Mutating a nanobody against a Clostridium transcriptional regulator

The target was a y4mF family transcriptional regulator from Clostridium, or possibly one domain of it. The nanobody faced a site of helices and loops where lysines and glutamates lay beside hydrophobic side chains.

Target sequence: MIQKARFNKKLTQKELGKLLGVNQSYISKIENRKTKSLSVNKILVLSSILELDPIEVFKFIAGL

Starting nanobody: QVQLVESGGGLVQAGGSLRLSCAASGFTGNPILAYWYRQAPGKEREWVAAIDLEDGSTRYADSVKGRFTISRDNAKNTVYLQMNSLKPEDTAVYYCNVYEPRSDFRVYSYWGQGTQVTVSA

Folding the sequences together gives this model.
Amino acid sequence: MIQKARFNKKLTQKELGKLLGVNQSYISKIENRKTKSLSVNKILVLSSILELDPIEVFKFIAGL
Amino acid sequence: QVQLVESGGGLVQAGGSLRLSCAASGFTGNPILAYWYRQAPGKEREWVAAIDLEDGSTRYADSVKGRFTISRDNAKNTVYLQMNSLKPEDTAVYYCNVYEPRSDFRVYSYWGQGTQVTVSA
Repeated sequence: MIQKARFNKKLTQKELGKLLGVNQSYISKIENRKTKSLSVNKILVLSSILELDPIEVFKFIAGL
Repeated sequence: QVQLVESGGGLVQAGGSLRLSCAASGFTGNPILAYWYRQAPGKEREWVAAIDLEDGSTRYADSVKGRFTISRDNAKNTVYLQMNSLKPEDTAVYYCNVYEPRSDFRVYSYWGQGTQVTVSA
């Protein structure tokens, strides 16, 4: 979900990290579902950047 | 009211050069990433080049690497695409796209209207 949306926007993990205010390795963790901890504000920003439904992004992060 | 205005397109013979400009105004935050895309008739929009407006690093699609150069002028709030050794397959409408992080924890993305580039054999 997240990785595919990033590829469609032609963003590198570093670039998406700059937009979200995190480093590249944290983007990798998000995409590989290696973290369940992302603030509501960052979920909203990530969803806005990638043009995704924030509810679906939350479900992805939370493992639902 | 953010506006992106592309210019510099036109008709050029194969092997020629053009320089595109994307002039930006109306940002309330600080734009940090800029992109050039192109779309040929009947084809999907294709990414061409990217620049990090903060550190100046650049990326290019393989199809244009070595022929195109993306750059910026911070004082003029303008992004450029220098296109050299143009080929008929470079014919497309070229668009700029800019990302602006905002202080309210939002990131906005803006697109220009596009400028036509036509490369004749």

Every binding verdict here came from evaluating predicted structures, so neither structures nor outcomes were measured. Each trial mutated the parent, meaning the best nanobody up to that point.

Trial 1 was I32W+E54Y. Ile32 in CDR1 rested against target Lys18 and Leu19, and Glu54 in CDR2 formed a salt bridge with that lysine. The variant was predicted to bind far less strongly. It had no reliable pose, perhaps because tryptophan crowded the site just as a charge pair was removed.

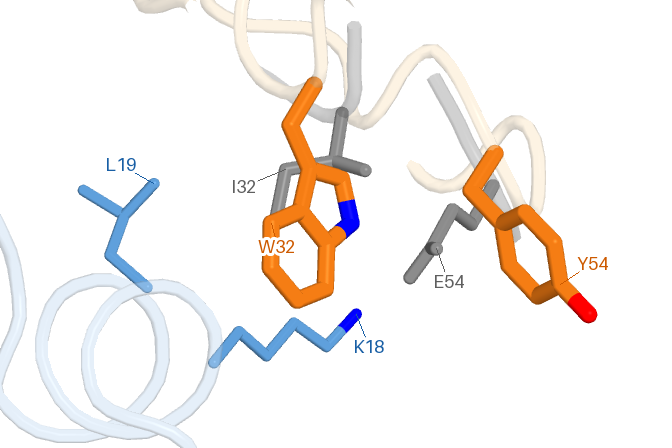
I32W+E54Y near target Lys18 and Leu19, with old side chains gray, new ones orange and target residues blue. Dashes in these pictures mark polar contacts in a single prediction; the text goes by what most predictions agree on, which may be fewer bonds.

Trial 2 made A50K+R59M+P101V. In CDR2, Ala50 grazed target Glu15, while Arg59 paired with Glu15, lay against Thr12 and hydrogen-bonded to the Lys10 backbone. Pro101 in CDR3 grazed target Leu19. The computed binding verdict was neutral, and the parent stayed. Binder Lys50 took over the bonds to Glu15 and the Lys10 backbone, plausibly offsetting the lost arginine. Met59 met target Lys10, Val101 met target Leu19, and several neighboring contacts rearranged.

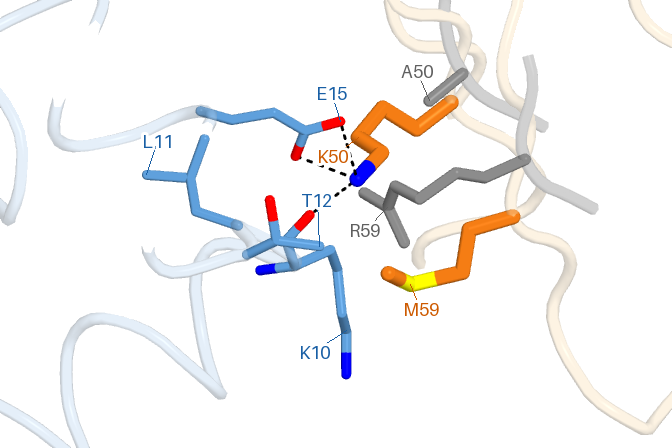
R59M and A50K beside target Lys10, Leu11, Thr12 and Glu15.

Trial 3 combined D55L+Y99A+R106Y. Asp55 in CDR2 lightly contacted target Lys14 and Lys18. In CDR3, Tyr99 covered target Leu11 and Leu19, and Arg106 brushed target Val45. Predicted binding worsened sharply. The nanobody could not be placed with confidence. Stripping an aromatic ring from the leucines was a plausible cause, though the other mutations may have contributed.

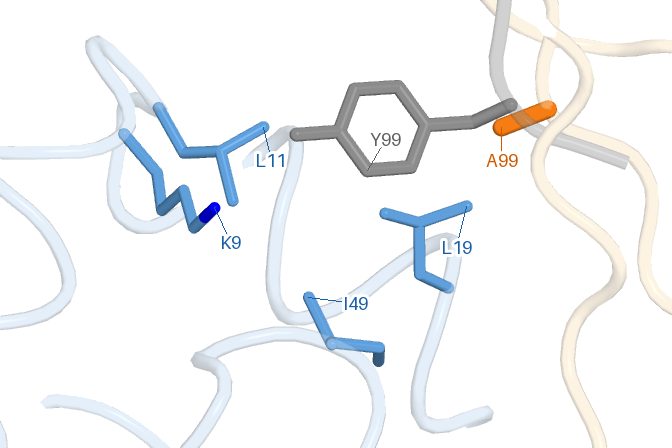
Y99A with target Lys9, Leu11, Leu19 and Ile49.

Trial 4 tested Y35V+F105I+R106W. Tyr35 in CDR1 leaned on target Leu11 and hydrogen-bonded to Glu15. In CDR3, Phe105 skimmed target Asn41 and Val45, and Arg106 skimmed the same valine. Introducing these mutations greatly decreased predicted affinity. No dependable complex emerged, possibly because valine had neither the reach nor the hydroxyl of Tyr35.

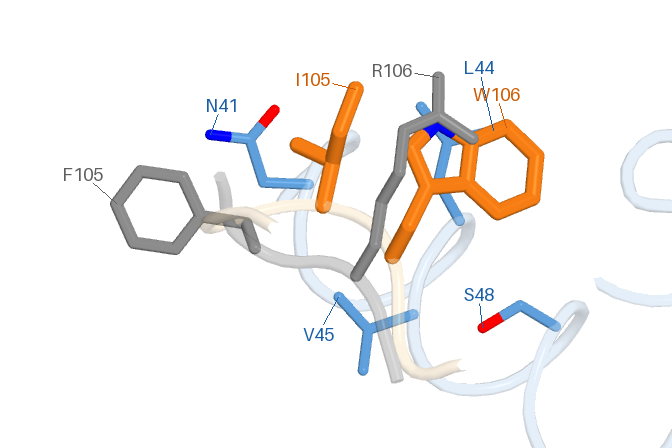
F105I and R106W near target Asn41, Leu44, Val45 and Ser48.

Trial 5 was L33F+Y35D+E54R. Leu33 in CDR1 touched target Glu15 and Leu19, Tyr35 contacted target Leu11 and Glu15, and Glu54 paired with target Lys18. This variant was expected to bind much more weakly. Its placement was uncertain, and repulsion was a reasonable suspect, since an acid would have faced Glu15 and an arginine would have faced Lys18.

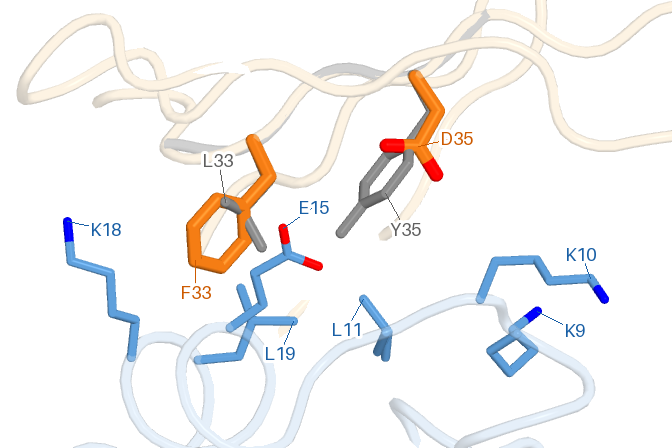
L33F and Y35D laid onto the parent's pose, near target Leu11, Glu15, Lys18 and Leu19.

Trial 6 made Y35D+D52K+V107K. Tyr35 again started from target Leu11 and Glu15. Asp52 in CDR2 lay against target Lys18 in a salt bridge, and Val107 in CDR3 sat on target Leu19 and Ile49. The computed verdict was strongly unfavorable. No pose was trustworthy, but one new lysine may have repelled Lys18 while the other put a charge on a hydrophobic patch, where shedding water is costly.

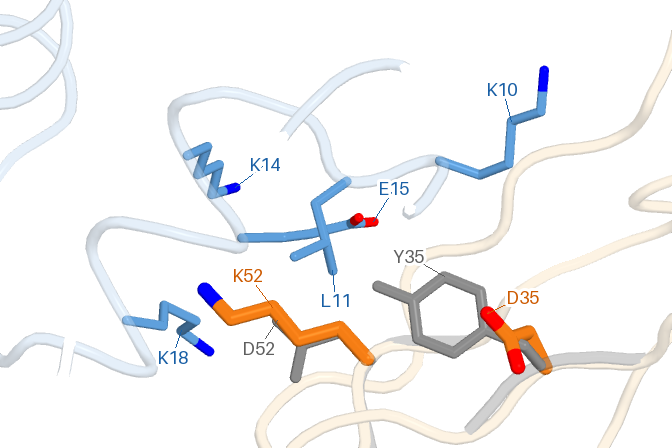
D52K and Y35D laid onto the parent's pose, near target Leu11, Lys14, Glu15 and Lys18.

Trial 7 introduced S109E in CDR3, where Ser109 had no consistent contact with the target. Predicted binding improved, and the variant became the parent. The longer, acidic Glu109 formed a salt bridge with target Lys9. It also came near target Glu51, but the attraction apparently outweighed that repulsion.

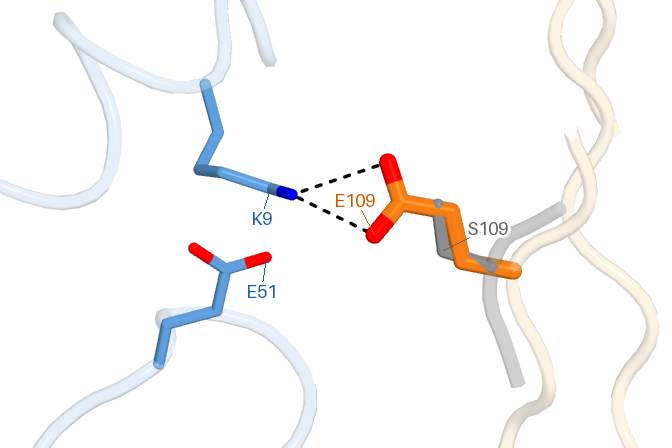
S109E with target Lys9 and Glu51.

Trial 8 tested F105Y, at a ring that only brushed target Asn41 and Val45. The mutation left predicted affinity about unchanged and was not kept. Tyr105 touched the same residues just as lightly, so its hydroxyl seemed to add little.

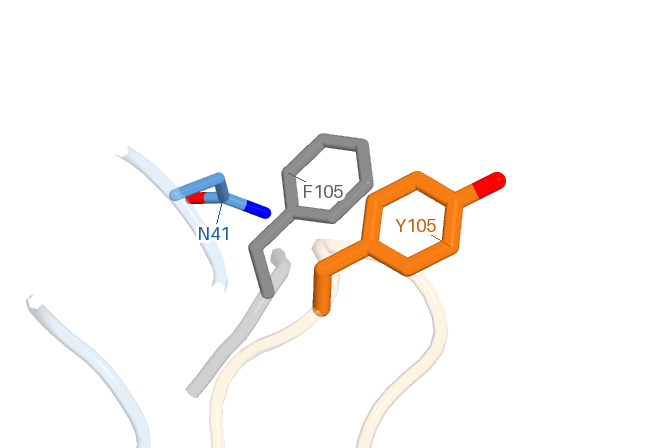
F105Y beside target Asn41.

Trial 9 combined Y35R+P101V. Tyr35 contacted target Leu11 and Glu15, and Pro101 scarcely reached target Leu19. The variant was predicted to bind more strongly and became the parent. Arg35 hydrogen-bonded to the backbone of target Lys9 and Lys10, despite the nearby positive charge of Lys9. Val101 settled against target Leu19 and Val107 gained target Val45, while Leu33 lost target Leu19 and Tyr99 lost target Leu11. The backbone bonds and new packing probably outweighed the losses, though neither mutation could be credited alone.

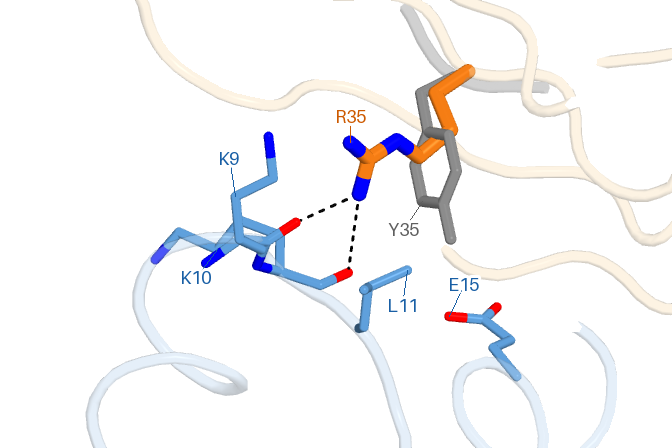
Y35R with target Lys9, Lys10, Leu11 and Glu15.

Trial 10 was R59Q+Y99I+E109R. Arg59 engaged target Lys10, Thr12 and Glu15, Tyr99 rested on target Leu19, and Glu109 paired with target Lys9. The computed verdict was heavily unfavorable. No convincing pose remained, likely reflecting lost salt bridges, altered packing and a positive charge turned toward Lys9.

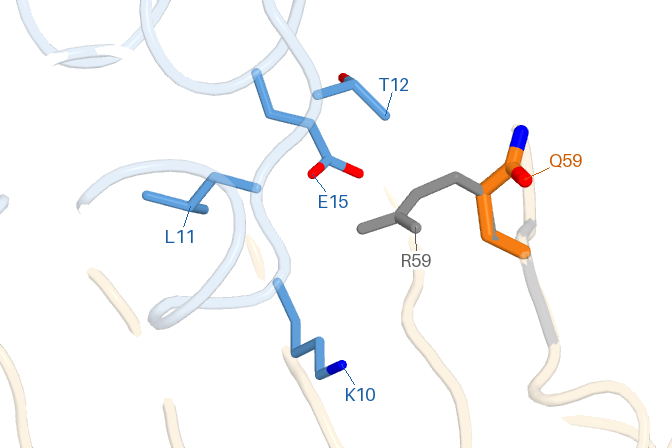
R59Q laid onto the parent's pose, near target Lys10, Leu11, Thr12 and Glu15.

Trial 11 made A50I+E54H+R59G, all in CDR2. Ala50 grazed target Glu15, Glu54 paired with target Lys18, and Arg59 held target Lys10, Thr12 and Glu15. Modelled binding worsened greatly, leaving no reliable placement. Unlike in trial 2, no lysine arrived to take over the arginine's bonds, which may explain the difference.

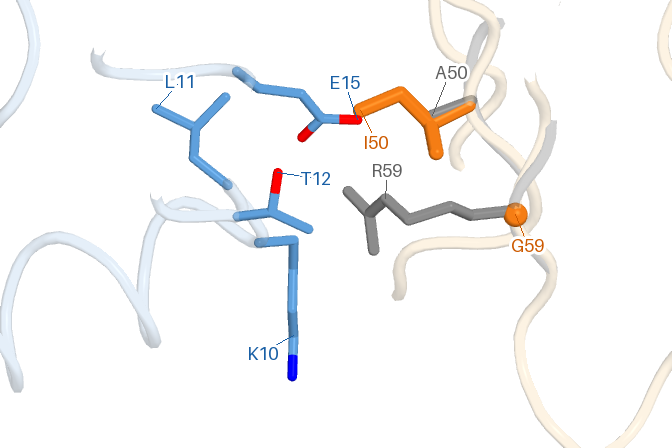
R59G and A50I laid onto the parent's pose, near target Lys10, Leu11, Thr12 and Glu15.

Trial 12 tested R35Y+E109S, restoring two starting residues. Arg35 bonded to the target backbone at Lys9 and Lys10, and Glu109 paired with the Lys9 side chain. The reversions decreased predicted affinity and were discarded. Tyr35 recovered target Leu11 and Glu15, and nearby packing returned, but Ser109 made no lasting contact. Only P101V separated this variant from the start, so that mutation alone did not account for the parent's gains.

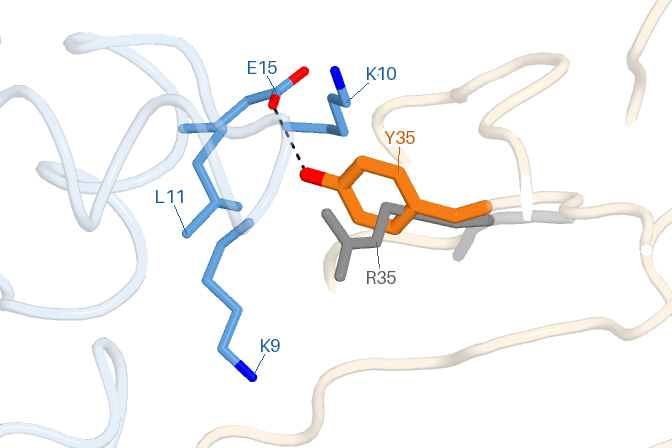
R35Y with target Lys9, Lys10, Leu11 and Glu15.

Trial 13 was I32L+V107I. Ile32 touched target Lys18 and Leu19, and Val107 sat among target Leu19, Val45 and Ile49. The variant was predicted to bind less strongly. Both new side chains kept those partners, but binder Asp55 lost a salt bridge that it made with target Lys18 in the parent. Small changes of shape may therefore have disturbed a contact elsewhere.

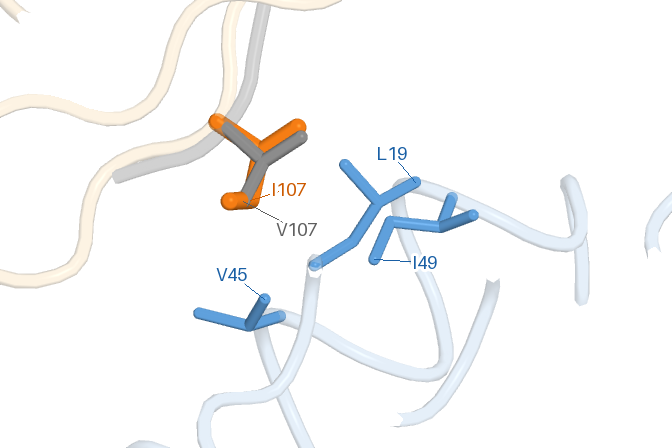
V107I among target Leu19, Val45 and Ile49.

Trial 14 combined I32L+E54Q. Both old residues contacted target Lys18, Ile32 by packing and Glu54 by a salt bridge, and Ile32 also touched target Leu19. The computed verdict was neutral, so the parent stayed. Leu32 kept only Leu19, and Gln54 hardly reached Lys18. The Glu54 bridge seemed dispensable here, perhaps because binder Asp52 and Asp55 served the same lysine. The result also cast suspicion on V107I in trial 13, without isolating it.

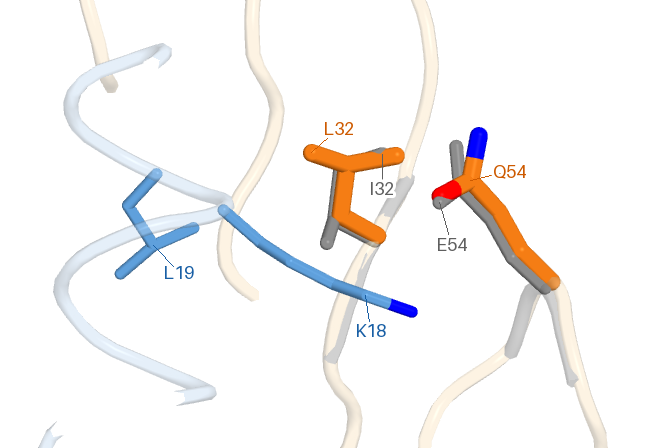
I32L+E54Q beside target Lys18 and Leu19.

Trial 15 made R35E+A50H. Arg35 bonded to the backbone of target Lys9 and Lys10, and Ala50 lay at the edge of target Glu15. Predicted binding worsened severely, with no credible pose. Glutamate could not donate the arginine's hydrogen bonds and may have repelled Glu15, while histidine may have crowded the same area.

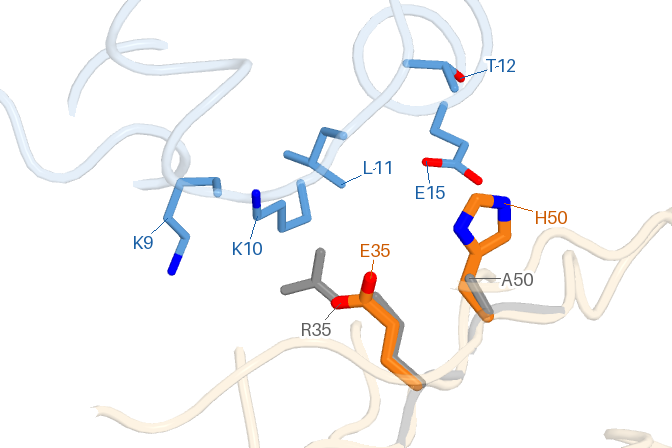
R35E+A50H laid onto the parent's pose, near target Lys9, Lys10, Thr12 and Glu15.

Trial 16 repeated F105Y on the current parent, where Phe105 still skimmed target Asn41 and Val45. It left computed affinity essentially unchanged and was set aside. Tyr105 made only faint contact with Val45, apparently too little to matter.

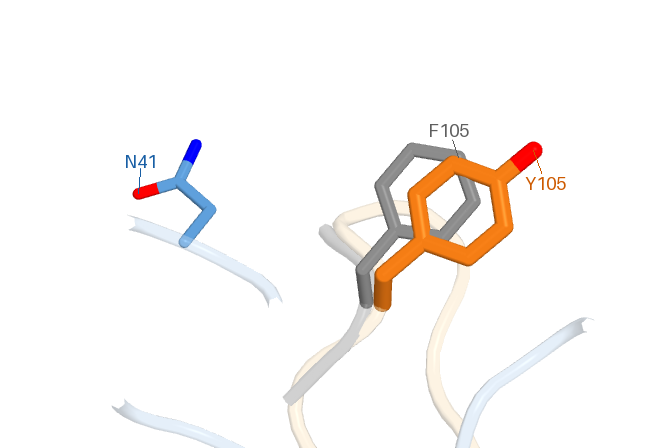
F105Y near target Asn41.

Trial 17 tested R102V+F105Y+Y108E, all in CDR3. Arg102 and Tyr108 had no persistent target contacts, and Phe105 brushed target Asn41 and Val45. The variant was predicted to bind more strongly and became the parent. Tyr105 now pressed against target Asn41, which also gained a backbone hydrogen bond with binder Asp104, while framework Tyr37 lost its bond to the target Lys9 backbone. Val102 and Glu108 made no regular contact. Because F105Y alone had been neutral, they probably helped indirectly, by reshaping the loop or making the nanobody less positive near a lysine-rich site.

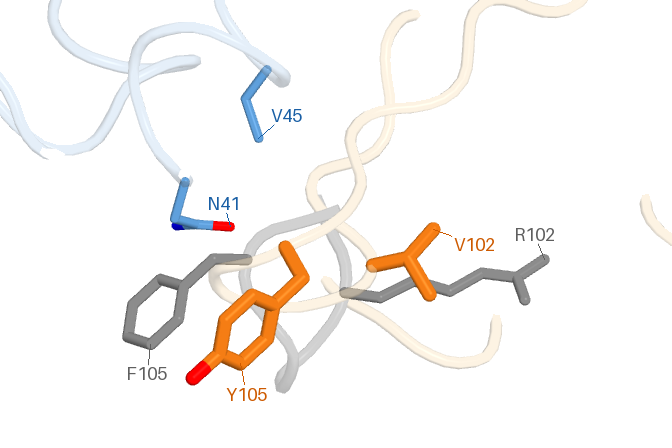
F105Y and R102V with target Asn41 and Val45.

This design, carrying Y35R+P101V+R102V+F105Y+Y108E+S109E, was the best overall. It had a confidently modelled interface and was predicted to bind far better than the start.

Final nanobody: QVQLVESGGGLVQAGGSLRLSCAASGFTGNPILARWYRQAPGKEREWVAAIDLEDGSTRYADSVKGRFTISRDNAKNTVYLQMNSLKPEDTAVYYCNVYEVVSDYRVEEYWGQGTQVTVSA

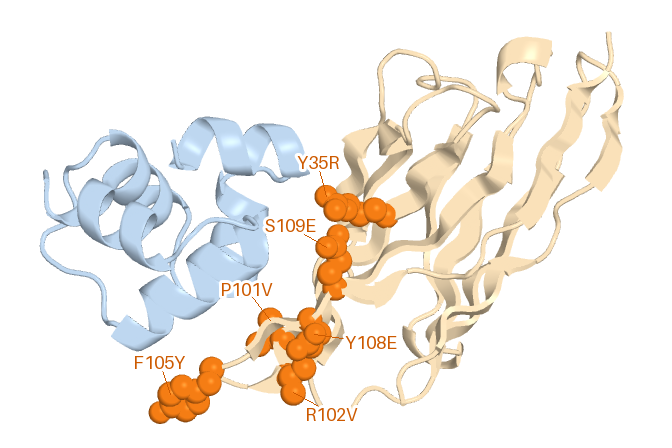
The whole final complex, with the target pale blue, the nanobody pale orange and side chains that differ from the start as orange spheres.

The predictions favored a binder that met the target's lysines with acids: Asp52 and Asp55 at target Lys18, Asp55 also at Lys14, and Glu109 at target Lys9, with Glu54 appearing less important. They also favored long, positive hydrogen-bond donors, with Arg35 on the backbone of target Lys9 and Lys10, and Arg59 on that loop and target Glu15. A lysine at binder position 50 seemed able to stand in for Arg59. Around target Leu19, they favored hydrophobic packing from Ile32, Tyr99, Val101 and Val107, the last extending to target Val45 and Ile49. Tyr105 packed against target Asn41 only alongside other CDR3 mutations.

The predictions disfavored variants with valine or an acid at binder position 35, positive residues facing target Lys18 or replacing Glu109, a smaller residue at 99, tryptophan at 32, lysine at 107, or an uncompensated loss of Arg59. Each of those mutations came with others, so they marked likely risks whose individual costs remained unknown.